# Fitting a minibinder to an Imm26 family immunity protein

Our target is an Imm26 family immunity protein from Tessaracoccus caeni: MGDWFAVPLWGDAGWAVGVVARGRGAVVVGYFFGPPRTEVPRLEDVAGYRPEDAVLSGAFGFLGFKGGSWRILGRLPDWDPVLWPMPRFFRDEPITGRVFESFYSEKSPRRFLGERRVSSEEAKGGASDGLMGAEYVEIKLAKLLGVESAGGASR

Our starting design, and first lead, is a 90-residue minibinder: MSEKDKRIKELIGEQLALAIELAKKYGLDAEEAADIYVEEAGKGLPNRGFENLALFIFKNASEKDAKEIIKELQKVHRKINLVELYGSEQ

Predicted complex (target, then binder):
């Protein structure tokens, strides 16, 4: 918890940053931020971000750190988990068009606690109820930050 | 079902076959690898399936072998991500 890290943007489009808000192991929950940067940012560059500044949030796996190019930057001394809540998680049922909010344990973010039906409007801006892989995050951030290559198929 | 969803299901099948092949090649339990992947990927959650499979591989193979296996699996998983995000793998 509280580890800041740099994420390479797909297509050699620079770097973004993220923070682990919950979890320790193979699956963690966190927030990702712009702007895109040309060099790997330093820990001091992440001061002042808040959860509401994030362009992407949700659950993600460890492969960016263990098998990939994600760079751990460190922990800020004023980390406070109260200031960094769990994101709200939403999923669509494609056949019915119903939208649900999913609840997970803060201590064990893989542990499902329940769901409730919500409106599409309530779900806007929330985290997708799924697990993001490292390359998915790299591609998605490049798209969200406006630095994607045409189509994403060629790097 | 959309063409996007059909393609993703097809790629999940390719990933399952590749996971079985690589588990056998590296001396891992192929049936367990397949079960771990399909538990989530079969529900339409291939990212969860892939992360669970990667965890199994790192727990049961040397770090060198695990990285080799995951590098190959990542090639198919990348196609899934591109279809999810762009509607095509190219």
């Amino acid at each position: 918890m509280g580890d800041w890290f740099a994420v390479p943007l797909w297509g050699d489009a620079g770097w973004a940053v993220g923070v682990v808000a919950r979890g320790r192991g193979a699956v963690v929950v966190g927030y990702f931020f712009g702007p895109p940067r040309t060099e790997v940012p330093r820990l001091e560059d992440v001061a002042g971000y808040r959860p509401e500044d994030a362009v992407l949030s949700g659950a993600f796996g460890f492969l960016g750190f263990k098998g990939g190019s994600w760079r751990i930057l460190g922990r800020l001394p004023d980390w406070d988990p109260v200031l960094w809540p769990m994101p709200r998680f939403f999923r669509d049922e494609p056949i019915t068009g119903r939208v649900f909010e999913s609840f997970y344990s803060e201590k064990s973010p893989r542990r499902f606690l329940g769901e409730r039906r919500v409106s599409s409007e309530e779900a806007k801006g929330g985290a997708s109820d799924g697990l993001m892989g490292a390359e998915y995050v790299e591609i998605k951030l490049a798209k969200l930050l406006g630095v994607e290559s045409a189509g994403g198929a060629s790097r | 079902m959309s063409e996007k969803d059909k393609r993703i299901k097809e790629l999940i099948g390719e990933q399952l076959a590749l996971a079985i092949e690589l588990a056998k090649k590296y001396g891992l339990d192929a049936e367990e690898a397949a079960d771990i992947y399909v538990e989530e990927a079969g529900k339409g959650l291939p990212n969860r399936g892939f992360e669970n499979l990667a965890l199994f591989i790192f727990k049961n193979a040397s770090e060198k072998d695990a990285k080799e296996i995951i590098k190959e699996l990542q090639k198919v998983h990348r196609k899934i991500n591109l279809v999810e995000l762009y509607g095509s793998e190219q």

The target site combines loop residues, including Trp10, Ala26, Phe62, Leu63 and Leu131, with a helical surface carrying Glu135, Tyr136 and Ile139. The binder faces it with helices 3 and 4. Mutations are always in the binder, and their contact partners in the target. Every structure and binding effect here is computed rather than measured.

## Mutant 1

We begin with Phe58 to Met and Lys67 to Ala. Phe58 rests against target Phe62, Leu63 and Lys66; Lys67 grazes Lys66. Basically, the pair pushes predicted binding downward. No reliable binding arrangement emerges, perhaps because the aromatic ring is gone.

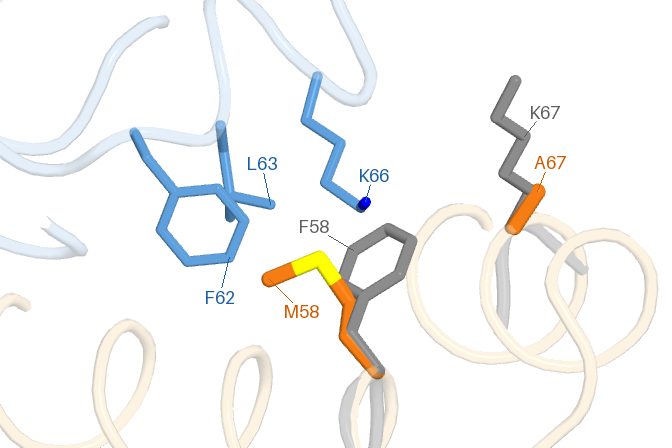
Phe58 to Met and Lys67 to Ala on the earlier pose, with old side chains gray, new ones orange, and target Phe62, Leu63 and Lys66 blue. Throughout, dashed lines are the polar contacts of just the one model drawn; the description keeps to bonds found in a majority of the models.

## Mutant 2

Next come Phe58 to Asn and Leu85 to His. Leu85, on helix 4, touches Tyr136, Ile139 and Lys140, and its backbone hydrogen-bonds to Lys143. With these engineered in, the target is expected to find a looser partner. The pose is uncertain; both mutations plausibly sacrifice hydrophobic packing.

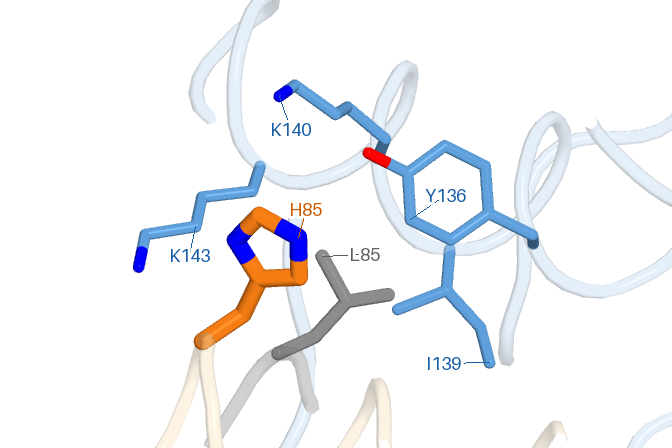
Leu85 to His beside target Tyr136, Ile139, Lys140 and Lys143.

## Mutant 3

Now take Glu51 to Gln, Phe58 to Ile, Ile70 to Met and Gln74 to Met. Glu51 hydrogen-bonds to Phe62's backbone, Ile70 touches Leu63, and Gln74 hydrogen-bonds to Glu135. The set is unfavorable for predicted binding. Without a dependable pose, we cannot assign blame.

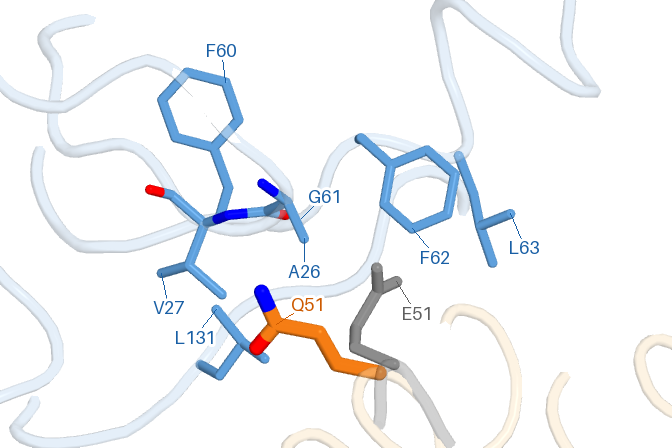
Glu51 to Gln on the earlier pose, near target Gly61, Phe62 and Leu63.

## Mutant 4

Consider Glu51 to Asn and Phe58 to Tyr, both on helix 3 against the target's Phe62 loop. The prediction for this pair on the target: probable improvement, and a large one.

Asn51 hydrogen-bonds to Ala26's backbone and touches Phe62 and Leu131. Tyr58 keeps Phe62 and Lys66, while binder Ala54 gains Phe62. A shorter, neutral side chain at 51 may let the helix settle while 58 stays aromatic, though neither mutation is tested alone. This becomes the current lead.

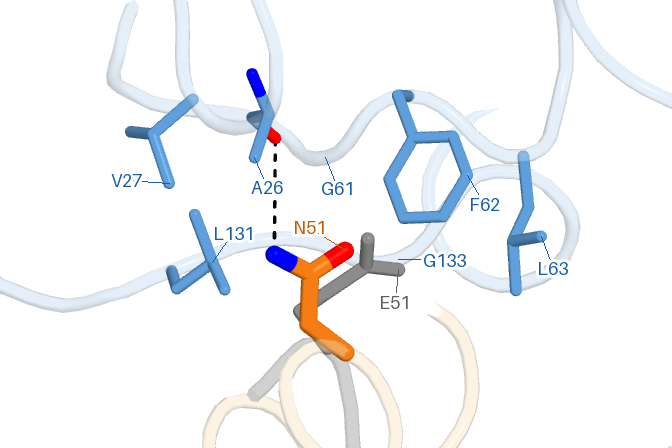
Glu51 to Asn among target Ala26, Phe62 and Leu131.

## Mutant 5

Here we have Leu55 to Asp and Asn81 to Leu, which start against Phe62 and Tyr136 respectively. Basically, they push modelled binding downward. Asp55 adds Ala26 and Leu81 adds Glu135 and Ile139, but binder Asn47 loses its hydrogen bond to Leu131's backbone, and binder Leu85 leaves Lys140. Placing a carboxylate against nonpolar residues may be costly.

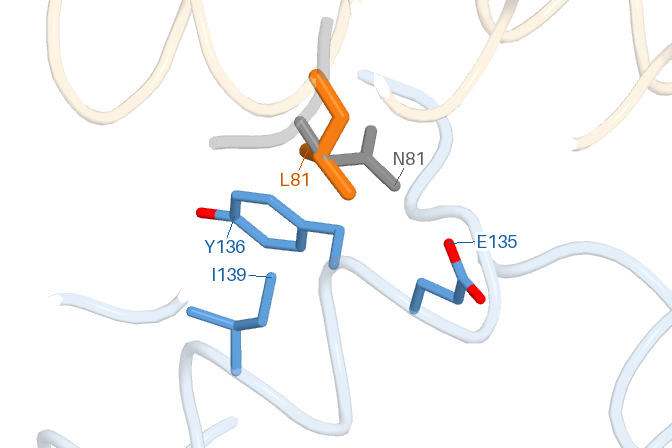
Asn81 to Leu beside target Glu135, Tyr136 and Ile139.

## Mutant 6

What about Glu32 to Lys, on helix 2, and Lys59 to Gln, on helix 3? Neither original residue steadily touches the target. If these are engineered in, the target is predicted to find a tighter partner. The replacements make no lasting contact either, so contacts don't explain the gain. Both join the current lead.

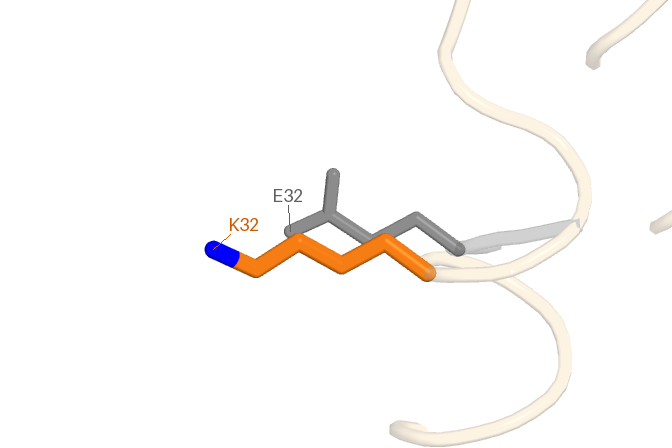
Glu32 to Lys, with no target residue nearby.

## Mutant 7

Asn51 to Trp and Tyr58 to Asp replace Ala26's hydrogen-bond partner and the ring against Phe62 and Lys66. The pair is strongly unfavorable for computed binding. No convincing pose remains. Tryptophan may be too bulky, and aspartate cannot supply aromatic packing.

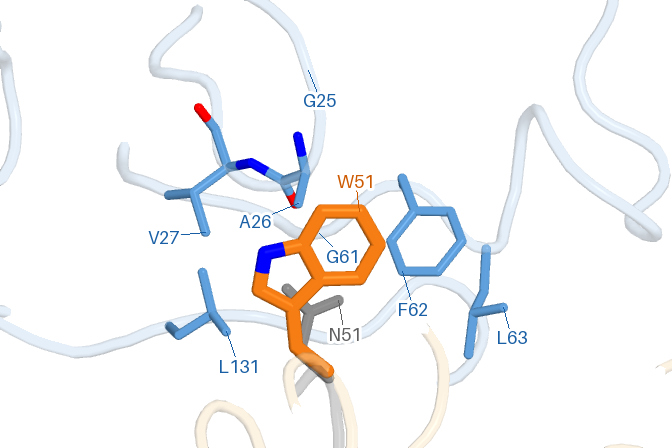
Asn51 to Trp on the earlier pose, near target Ala26, Phe62 and Leu131.

## Mutant 8

Next are Arg48 to Thr and Glu84 to Tyr. Arg48 leans on Leu131, and Glu84 brushes Tyr136. Their predicted effect on the target: probable impairment. Thr48 keeps Leu131 and Tyr84 settles against Tyr136, but binder Leu85 loses Lys140. The new packing may come at its neighbor's expense.

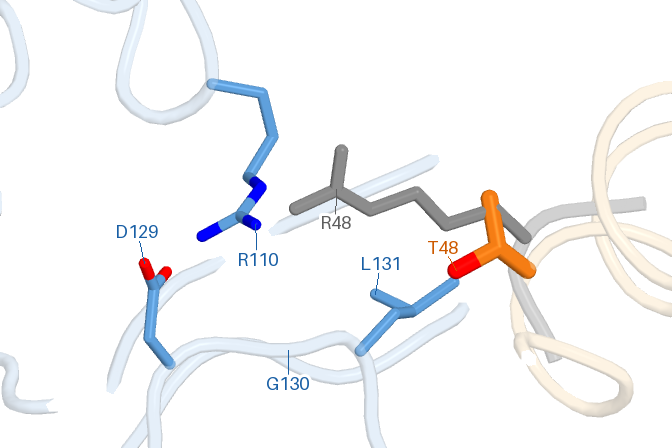
Arg48 to Thr near target Arg110, Asp129 and Leu131.

## Mutant 9

This mutant combines Arg48 to Ser, Asn51 to Leu, Ala54 to Leu and Ile70 to Met. The first two positions touch Leu131, the others Leu63. Basically, predicted binding goes sharply downward.

Ser48 hydrogen-bonds to Leu131's backbone, but Leu51 lacks the Ala26 bond, and Leu54 and Met70 lose steady contact. Binder Phe50, Leu55 and Tyr58 also lose contacts with the Phe62–Leu63 patch. Extra bulk at 54 may pry the helix away.

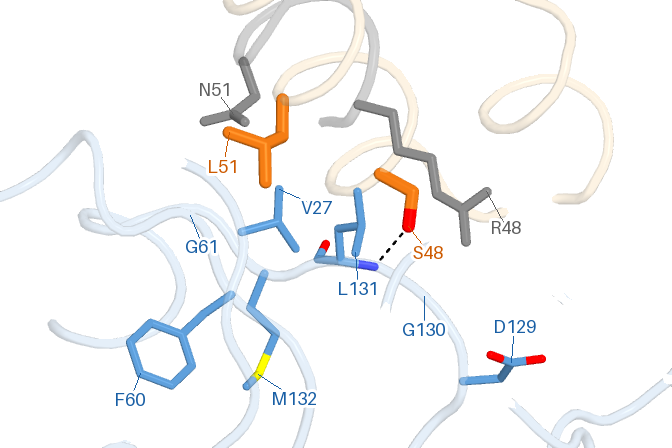
Asn51 to Leu and Arg48 to Ser near target Gly61 and Leu131.

## Mutant 10

Now try Phe50 to His and Asn81 to Gln, which start against Leu63 and Tyr136 respectively. Build these in, and the target is expected to find a much looser partner. Gln81 adds Glu135, but His50 only skims Leu63. The smaller, more polar ring probably covers that leucine poorly.

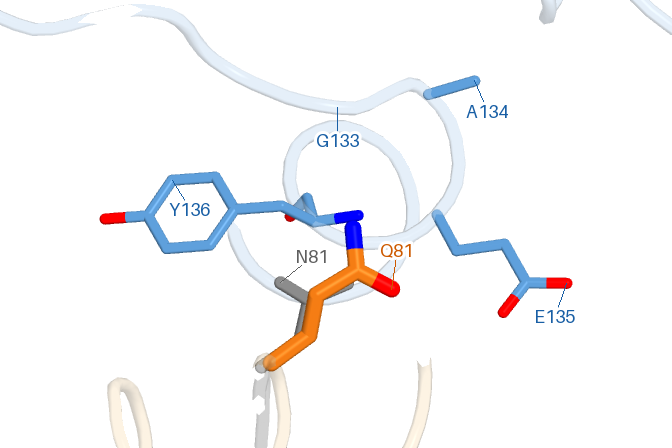
Asn81 to Gln beside target Glu135 and Tyr136.

## Mutant 11

Here are Phe50 to Met, Leu55 to Ile, Tyr58 to Val and Arg78 to Tyr. The first three positions cover the Phe62–Leu63 patch; Arg78 touches Trp10 and salt-bridges to Glu135. The combination is highly unfavorable for predicted binding. The binder finds no trustworthy placement, plausibly because it loses the patch's rings and the charge pairing together.

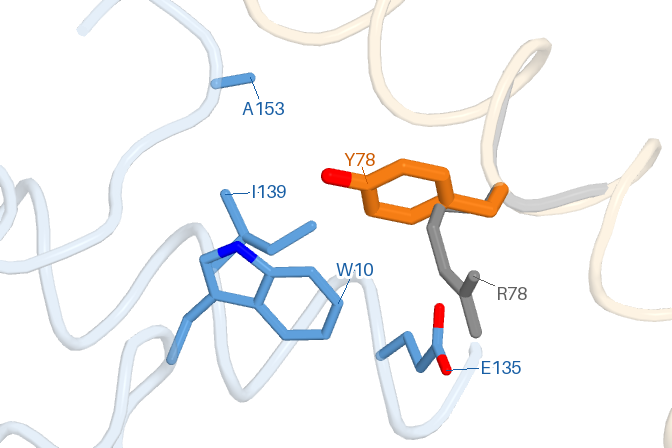
Arg78 to Tyr on the earlier pose, near target Trp10 and Glu135.

## Mutant 12

Take Leu45 to Asp, Arg48 to Glu, Asn51 to Glu and Leu55 to Lys. Leu45, in a loop, has no stable contact; the others cover Leu131, Ala26 and Phe62. The computed verdict on the target: probable impairment, and severe.

Glu48 salt-bridges to Arg110, but Glu51 returns to Phe62's backbone in place of Ala26's. Binder Ala54 loses Phe62, and binder Ile70 loses Leu63. A new salt bridge apparently cannot repay the disturbed packing.

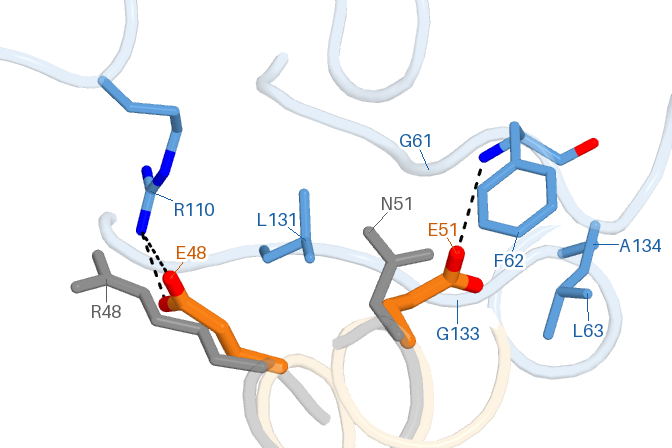
Asn51 to Glu and Arg48 to Glu near target Phe62, Arg110 and Leu131.

## Mutant 13

Now we have Glu39 to Ala, Leu45 to Lys, Arg48 to Gln and Leu82 to Tyr. The first two positions lack steady contacts, Arg48 touches Leu131, and Leu82 grazes Ile139 and Ala153. Basically, the set pushes predicted binding upward.

Gln48 keeps Leu131. Tyr82 hydrogen-bonds to Trp10 and nestles against Trp10, Ile139 and Ala153, although binder Leu85 loses its Lys143 bond. Tyrosine plausibly fills spare room, but its contribution isn't isolated. All four mutations enter the current lead.

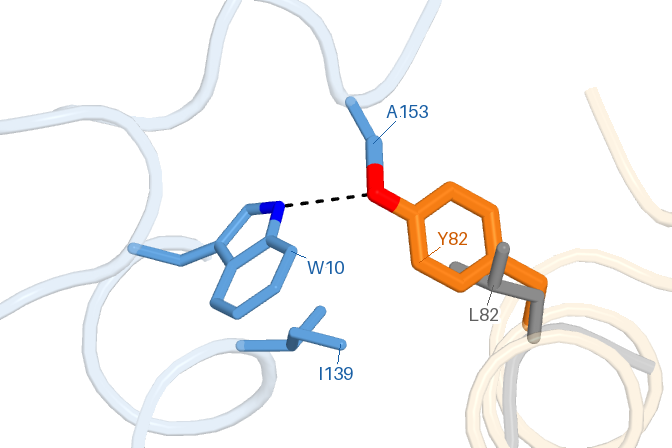
Leu82 to Tyr beside target Trp10, Ile139 and Ala153.

## Mutant 14

Consider Lys67 to Gln and Tyr86 to Arg. Lys67 brushes target Gly67; Tyr86 touches Ile139 and hydrogen-bonds to Glu148. With these installed, the target is predicted to find an essentially unchanged partner. Arg86 makes only glancing contacts, but binder Glu63 gains a salt bridge to Lys66 and binder Leu85 regains its Lys143 bond, perhaps compensating. The current lead stays.

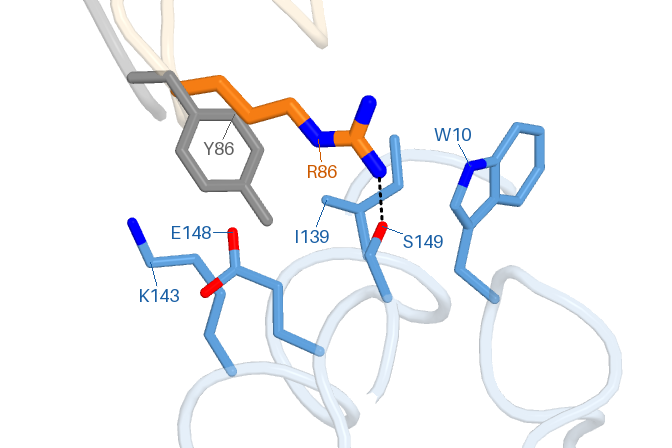
Tyr86 to Arg near target Trp10, Ile139 and Glu148.

## Mutant 15

Phe50 to Met, Leu55 to Ala, Tyr58 to Asn and Arg78 to Asn revisit the residues covering the Phe62–Leu63 patch and pairing with Glu135. They are very unfavorable for modelled binding. No credible pose appears, likely reflecting lost hydrophobic surface and charge.

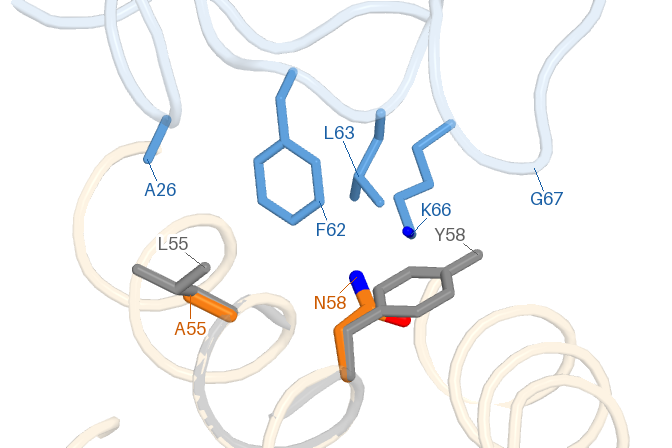
Tyr58 to Asn and Leu55 to Ala on the earlier pose, near target Ala26, Phe62 and Lys66.

## Mutant 16

Take Leu55 to Arg, Lys67 to Glu, Arg78 to Met and Glu84 to Asp. Leu55 touches Ala26 and Phe62, Arg78 holds Trp10 and Glu135, and the others graze Gly67 and Tyr136. Their predicted effect on the target: probable impairment, by a wide margin.

The binder shifts. Arg55 pairs with Asp129 but approaches the like-charged Arg91, Glu67 reaches Ala26, and Met78 lands on Leu63. Binder Tyr82 loses its Trp10 bond. Altering anchors on both helices may let the interface slip.

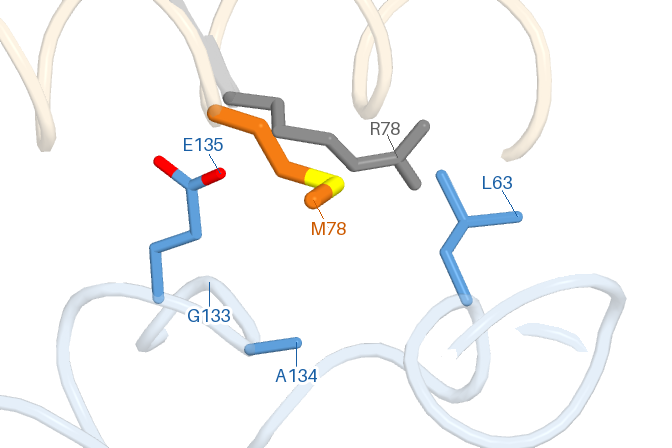
Arg78 to Met near target Leu63 and Glu135, with the old binder laid onto the new pose.

## What this target wants

The best design is mutant 13, which inherits the mutations of mutants 4 and 6 and is predicted to bind far better than the start: MSEKDKRIKELIGEQLALAIELAKKYGLDAEKAADIYVAEAGKGKPNQGFNNLALFIYQNASEKDAKEIIKELQKVHRKINYVELYGSEQ

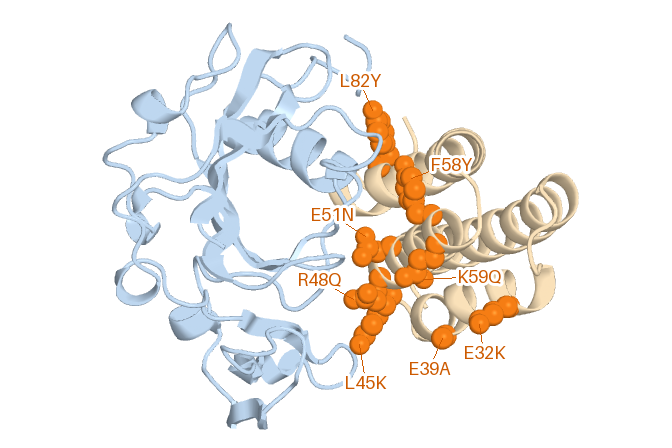
The final complex, with the target pale blue, the binder pale orange and mutated side chains as orange spheres.

On binder helix 3, the predictions favor hydrophobic cover for target Phe62 and Leu63: aromatic rings at 50 and 58, a small alanine at 54 and leucine at 55. Compact, neutral Asn51 supplies the hydrogen bond to Ala26's backbone.

On helix 4, they favor Ile70 against Leu63, positive Arg78 against Glu135, Tyr82's ring and hydroxyl beside Trp10, and hydrophobic Leu85 against the target's helix. Position 86 appears more forgiving.

Because mutations come in groups, these preferences are inferences. Still, the predictions argue against bulk at 51 or 54, charge at 51 or 55, losing the ring at 58, and removing Arg78. Above all, they discourage trading established hydrophobic packing for new polar contacts.